# Substitutions in a minibinder against an AlpA family regulator

The target was an AlpA family transcriptional regulator from Comamonadaceae.

Target sequence: MPATAALTQPDSLLRVEPHITQRMGISRSSWWKGVKDGKFSPGIKLSPRVTVWKASEIDALIASIGK

Starting binder sequence: MFNFDNLDEVIDQFEDKVNDVIIARKKSEEEYKKALKELVELYLEFVEAYEKSDDKSDSERKEKKELLDDLYDILEAVAGDDAKEAIEEYRKKQ

Folding the sequences together gives this model.
């Protein structure tokens, strides 16, 4: 079951809106301020106009908050 | 380049350049200021396009305005007074 779960949970690519803002419950500007302040990593350029983050990175970040 | 019929493209293009500003700042002040100037110019091109657009409904107009307000909030969050200064400089040249 863990191997099957790994196959059904591929690491997806998230945009700031709606993915990150909904998962974290913060605004676009708050997200970018966190990136600017070094709390969050800069995005990966998927293409010249598309910047994304890995879902596993965002989920790990959320799990670490409050520790 | 600017297309208000696809708000997702507007925000994607803008946020890509926001990411560039953040990366450039880690490299040098010169690269940061250049990237910020490009970001501010893009923002102001969107503002101009918004002011000239022929929207078919009040809700479409409001949705576009709210997007532009979000973009400005991002500019302030990442560059603060530097963004305000760059906007002022751009507008003096117009």
């Amino acid at each position: 079951m863990p191997a099957t779960a790994a196959l059904t949970q591929p690491d997806s690519l998230l945009r700031v809106e709606p993915h990150i803002t909904q998962r974290m419950g913060i605004s676009r500007s708050s997200w970018w301020k966190g990136v600017k302040d070094g709390k969050f990593s800069p995005g990966i350029k998927l293409s010249p106009r598309v910047t994304v983050w890995k879902a596993s990175e965002i989920d790990a970040l959320i799990a670490s908050i409050g520790k | 380049m600017f297309n208000f019929d696809n708000l997702d493209e507007v925000i994607d293009q803008f946020e890509d350049k926001v990411n560039d500003v953040i990366i450039a700042r880690k490299k040098s002040e010169e690269e940061y200021k250049k990237a910020l100037k490009e970001l501010v110019e893009l923002y102001l091109e969107f503002v101009e396009a918004y002011e000239k657009s022929d929207d078919k409904s009040d809700s479409e107009r409001k949705e576009k305005k709210e997007l532009l307000d979000d973009l400005y909030d991002i500019l302030e969050a990442v560059a603060g007074d530097d963004a305000k200064e760059a906007i002022e400089e751009y507008r003096k040249k117009q």

All structures and binding effects described here came from computation, not from measurement.

## Design 1: Q13L

Q13, on the binder's first helix, only grazed target R49. Leucine in its place was predicted to be harmless. It packed against R49, but the extra contact apparently counted for little, and the starting binder remained the parent sequence.

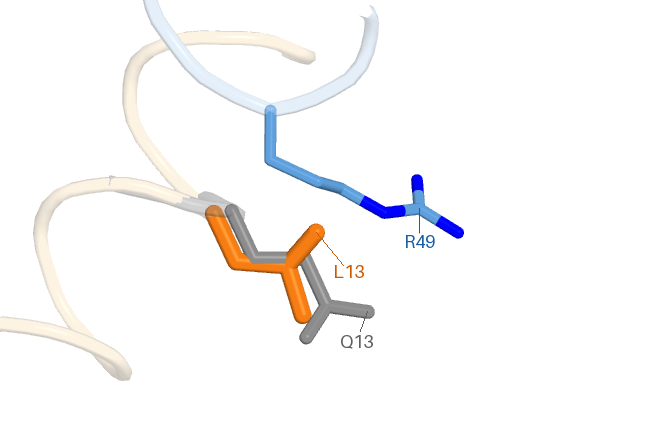
Q13L beside target R49, with the old side chain gray, the new one orange and the target blue. These views use one predicted model apiece and draw its polar contacts as dashes; a bond that most other predictions lack is treated as absent in the text.

## Design 2: E15I, I22K, A77G

Binder E15 lay against target V16 and W32 and hydrogen-bonded to the latter. I22 touched target W32, V35 and K36, while A77, on helix 3, met K33. Computed binding hardly moved with the three substitutions, and none was kept. The pose, however, changed: I15 now met target R15, and K22 hydrogen-bonded to backbone near the target's N terminus. The similar outcome therefore said little about whether the original contacts were dispensable.

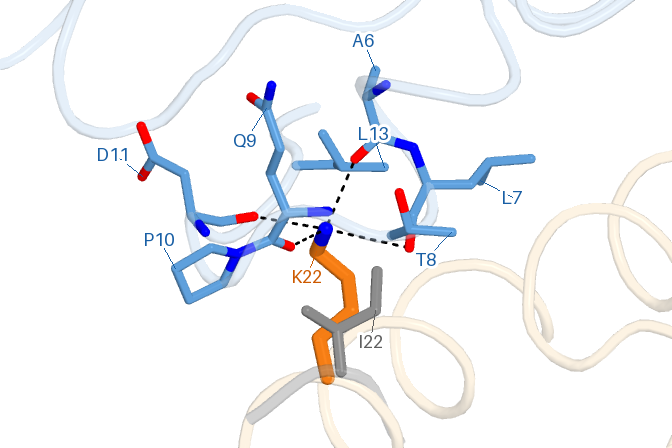
I22K near target A6, L7, Q9, D11 and L13, with the old binder superposed on the new pose.

## Design 3: E15Y, I22L, I74V

All three original residues bordered target W32, with I74 also reaching R28 and S29. The calculation strongly disfavored this design, and it was dropped. No reliable pose emerged. Tyrosine may have crowded the tryptophan, but its effect could not be separated from the other substitutions.

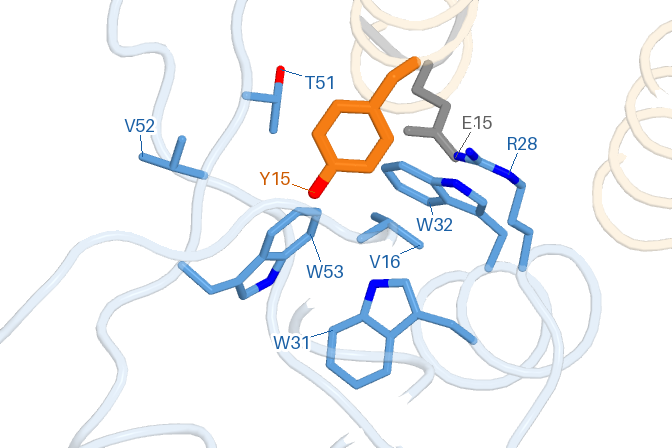
E15Y placed in the parent's pose, near target V16, R28 and W32.

## Design 4: I23R

Binder I23 rested on target P42. Arginine was predicted to be harmful, so isoleucine stayed. The variant could not be placed with confidence; a flexible, charged side chain was probably a poor partner for the nonpolar proline ring.

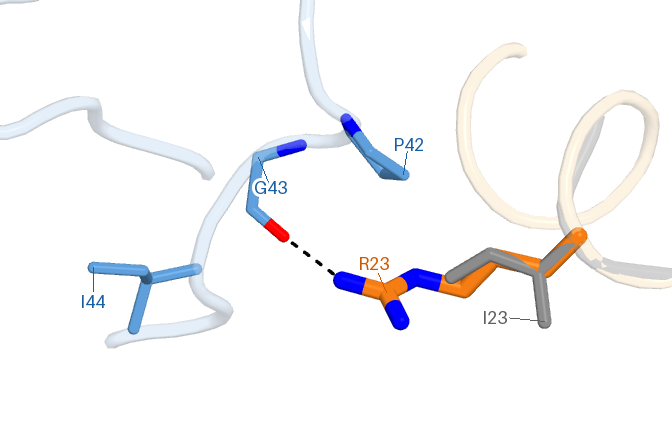
I23R beside target P42, G43 and I44.

## Design 5: D73E, I74M, A77L

Along binder helix 3, D73 brushed target S29, I74 touched R28, S29 and W32, and A77 met K33. Together the substitutions were predicted to be neutral and were not retained. E73 gained a hydrogen bond to S29, M74 held on to R28 and W32, and L77 covered S29 and K33. Binder V78 lost target W32 and K36, perhaps cancelling those gains.

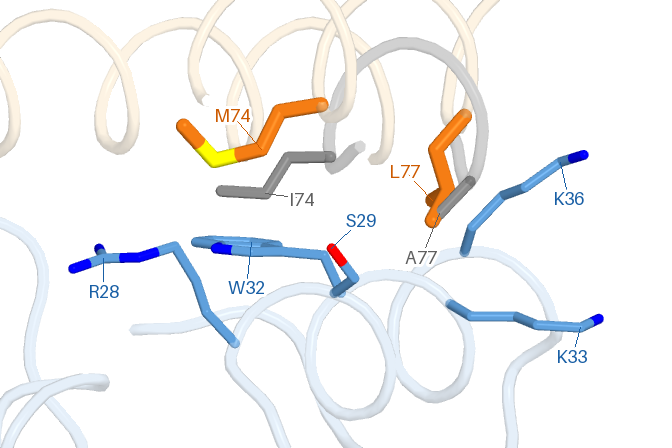
A77L and I74M near target R28, S29, W32 and K33.

## Design 6: E15R

This substitution reversed the charge of binder E15, the hydrogen-bond partner of target W32. Computed binding fell sharply, and the parent sequence stood. There was no dependable pose to inspect, but arginine cannot accept a hydrogen bond from the indole NH, and the target's nearby R15 and R28 would likely have repelled it.

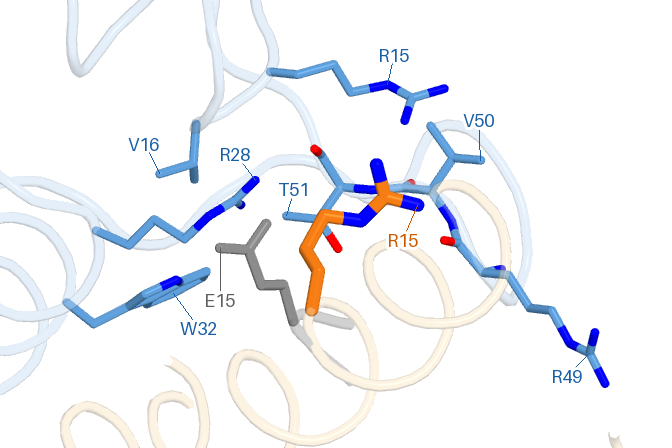
E15R overlaid on the parent's pose, among target R15, V16, R28 and W32.

## Design 7: I23W

Tryptophan replaced the isoleucine that covered target P42. The calculation neither favored nor disfavored it, and I23 was retained. W23 preserved the proline contact and hydrogen-bonded to the backbone of target G43, while binder I22 also reached P42. Compared with arginine, this suggested that nonpolar surface mattered more here than size.

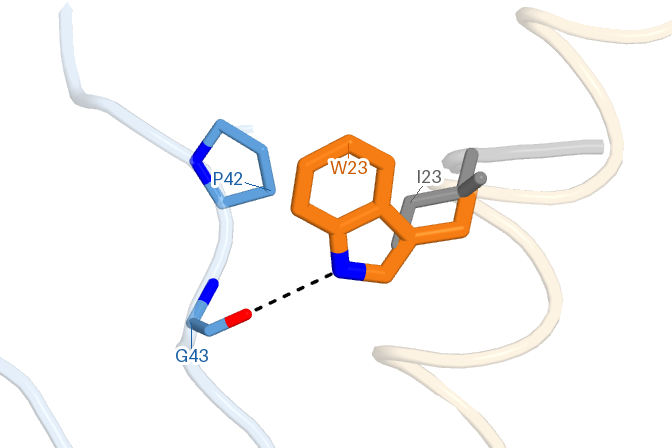
I23W next to target P42 and G43.

## Design 8: M1Q, F2Y, E15D

In the binder's N-terminal loop, M1 skimmed target R49 and F2 had no lasting contact; E15 sat against target V16 and W32. The substitutions were predicted to stabilize the complex, and all three entered the parent sequence. D15 kept the W32 hydrogen bond and formed a salt bridge with target R28, which no longer packed against binder I11. Neither Q1 nor Y2 steadily touched the target, so the shorter acid was the likeliest contributor, although it was not tested alone.

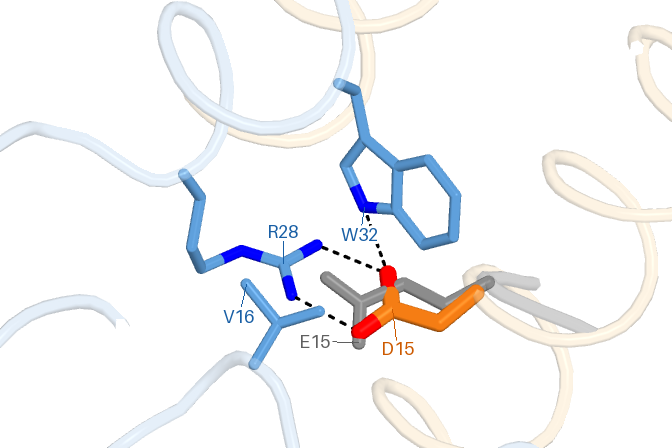
E15D with target V16, R28 and W32.

## Design 9: I74F

Binder I74 fitted against target R28, S29 and W32. Phenylalanine was predicted to destabilize the complex severely and was rejected. No convincing pose was found. A rigid ring may have been too bulky where flexible methionine, alongside other substitutions, had been accommodated.

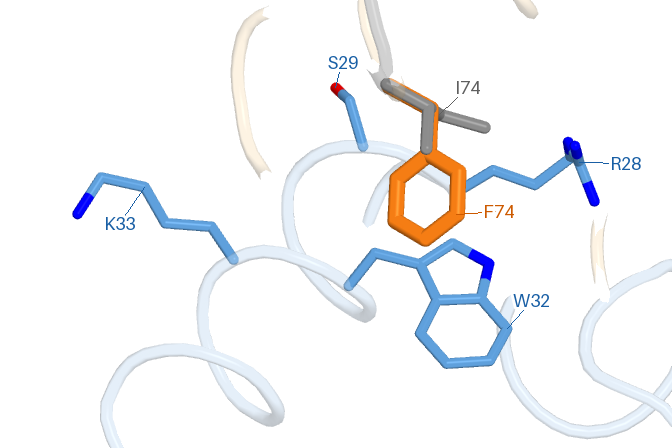
I74F set into the parent's pose, beside target R28, S29, W32 and K33.

## Design 10: D16T

Binder D16 made a salt bridge with target K45, touched R49 and hydrogen-bonded to T51. With threonine, computed binding went up, and the substitution was carried forward. T16 gave up the salt bridge but kept the other contacts and added hydrogen bonds to the backbone of target R49, V50 and T51. A hydroxyl can both donate and accept, which probably suited this stretch of backbone better than a carboxylate did.

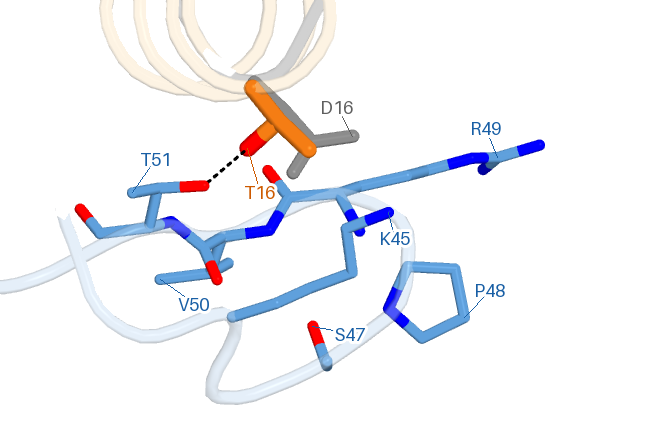
D16T beside target K45, R49, V50 and T51.

## Design 11: I74T

A smaller, polar residue replaced the isoleucine lying against target R28, S29 and W32. This was predicted to be very harmful, leaving the parent sequence unchanged. The binder shifted, T74 made only glancing contact with target L46 and S47, and binder V78 lost target K36. In this background, the nonpolar bulk of I74 seemed to hold helix 3 in place.

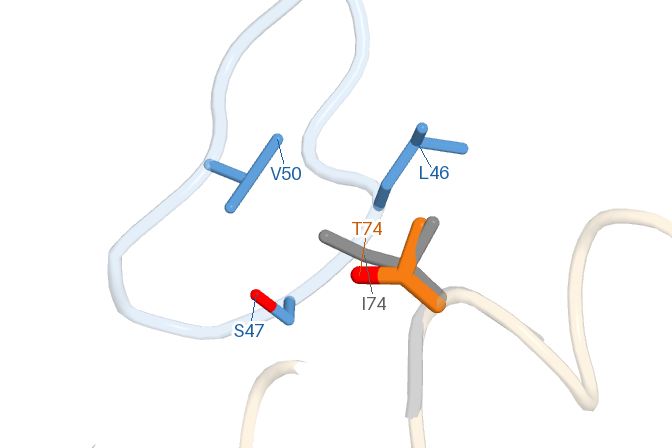
I74T near target L46, S47 and V50, with the old binder superposed on the new pose.

## Design 12: V18A, I22V, I74T

Binder V18, I22 and I74 all touched target W32, and each was made smaller. The calculation favored the combination, which became the parent sequence. A18 and T74 packed against W32, T74 hydrogen-bonded to target R28, and V22 kept V35 and K36. Binder A77 gained target S29 and W32, and I11 regained R28, though V78 lost K36.

Given the result for I74T alone, its effect evidently depended on its neighbors. Trimming positions 18 and 22 may have let both helices settle around the tryptophan, bringing the hydroxyl within reach of R28.

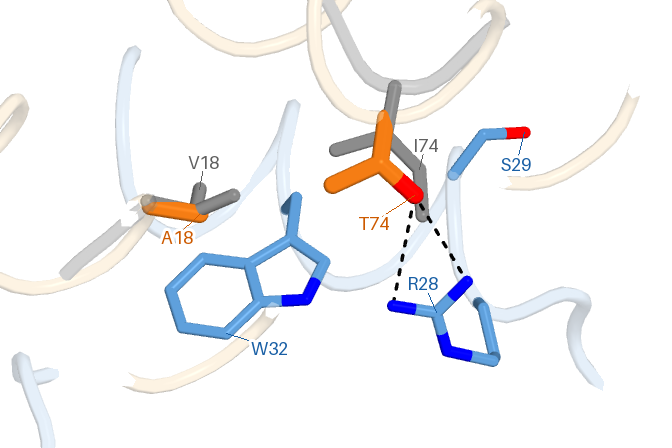
I74T and V18A around target R28, S29 and W32.

## Design 13: D12L, N19K, D73N

Binder D12 paired with target R15, and D73 lightly touched S29. N19 nestled among target W32, P42, G43 and T51, hydrogen-bonding to the G43 backbone. Computed binding dropped steeply, and the design was discarded. It had no trustworthy pose; losing the salt bridge and forcing lysine into a snug polar site were both plausible causes.

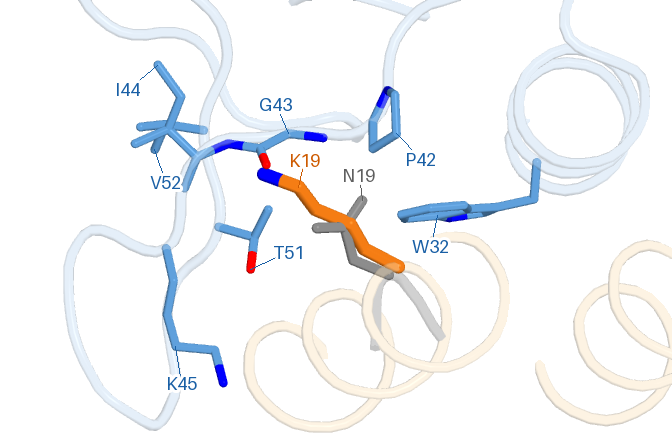
N19K shown in the parent's pose, among target W32, P42, G43 and T51.

## Design 14: T16I, A18L, D20R

Binder T16 hydrogen-bonded to the target backbone from R49 to T51, A18 touched W32, and D20 formed a salt bridge with K45. These substitutions were heavily disfavored by the calculation and went no further. The pose was uncertain, and each was suspect: isoleucine removed the hydroxyl, leucine added bulk beside W32, and arginine put positive charge near K45.

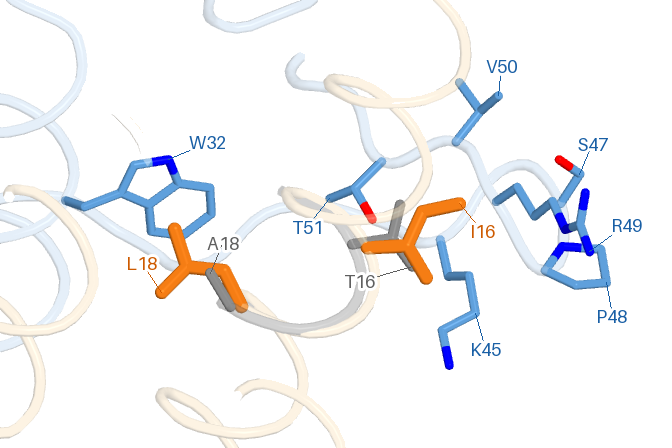
T16I and A18L mapped onto the parent's pose, near target W32, K45, R49 and T51.

## Design 15: I11G

Binder I11 leaned on target E17 and R28. Removing its side chain was predicted to be helpful, and G11 joined the parent sequence. Its backbone hydrogen-bonded to R28, which lost its bond to binder T74. Binder L71 now packed against R28, and D15 against target V16. Glycine usually costs helix stability, but the room it opened for the arginine may have outweighed that.

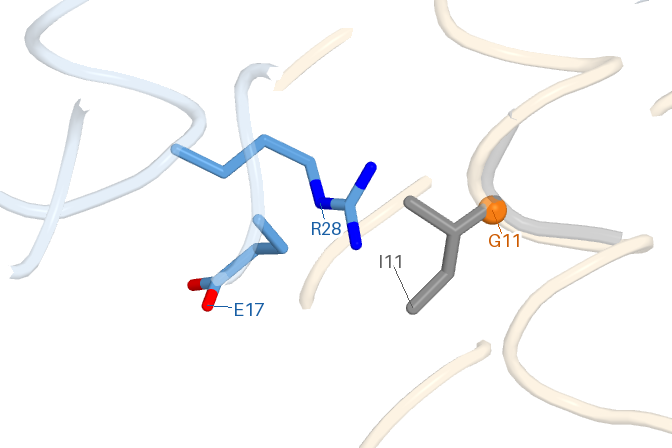
I11G beside target E17 and R28.

## Design 16: G11D, R25D, A77Y

The backbone of binder G11 held target R28, R25 only just reached K36, and A77 touched S29, W32 and K33. Computed binding went down, so the parent sequence was kept. D11 and D25 nevertheless made salt bridges with target R28 and K36, respectively. Binder positions 77 and 78 both lost W32, suggesting that the new charge pairs could not repay the lost packing.

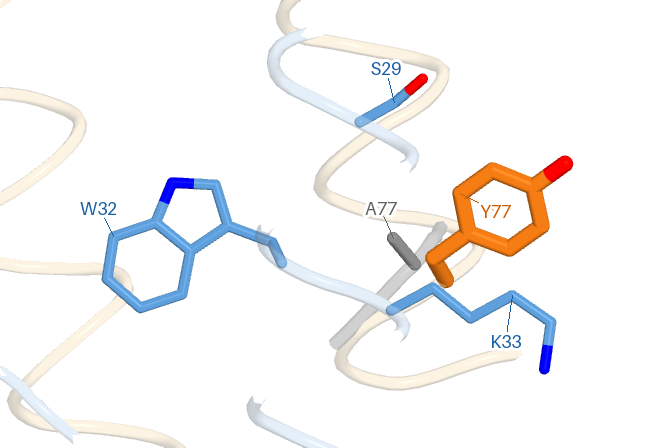
A77Y with target S29, W32 and K33.

## Design 17: E9R, D12E, A18P

Binder E9 had no persistent target contact, D12 paired with target R15, and A18 lay on W32. The design was predicted to destabilize the complex greatly and was set aside. E12 and P18 kept those partners, but binder G11 and Q13 lost their backbone hydrogen bonds to target R28 and R49, and T16 slipped off K45. Proline may have distorted helix 1, although no design isolated it.

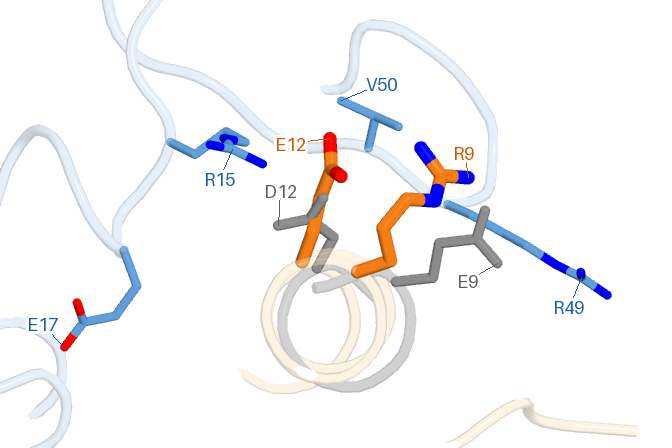
D12E and E9R near target R15, E17, R49 and V50.

## The final binder and what the target wanted

Design 15 was the best overall, with computed binding far better than at the start and a confidently predicted interface. It carried M1Q, F2Y, I11G, E15D, D16T, V18A, I22V and I74T.

Final binder sequence: QYNFDNLDEVGDQFDTKANDVVIARKKSEEEYKKALKELVELYLEFVEAYEKSDDKSDSERKEKKELLDDLYDTLEAVAGDDAKEAIEEYRKKQ

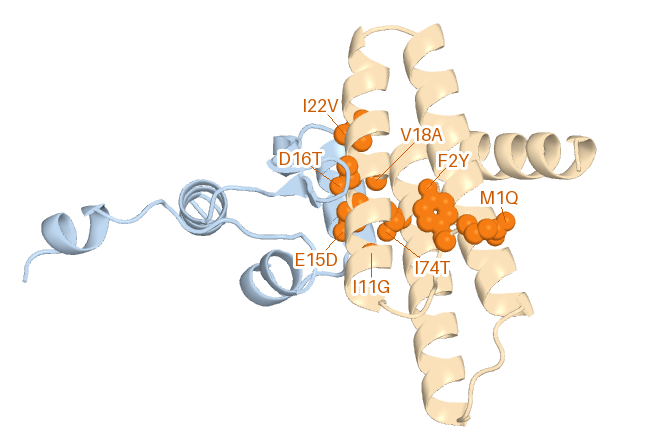
The final complex, with the target pale blue, the binder pale orange and side chains that differ from the start as orange spheres.

The predictions favored enclosing target W32 with compact side chains from helices 1 and 3: A18, T74, A77 and V78. Threonine at 74 was favored only together with A18 and V22. At the rim, nonpolar V22 and I23 covered target V35, K36 and P42.

Around this core, the favored binder set acids D12, D15 and D20 against target R15, R28 and K45, with D15 also hydrogen-bonding to W32. Short, neutral polar residues, T16 and N19, engaged the target's backbone, and G11 offered its own backbone to R28.

The predictions argued against arginine at binder positions 15 and 23 and phenylalanine at 74. Less certainly, since these came in combinations, they also disfavored lysine at 19, proline within helix 1, and trading packing on target W32 for extra salt bridges.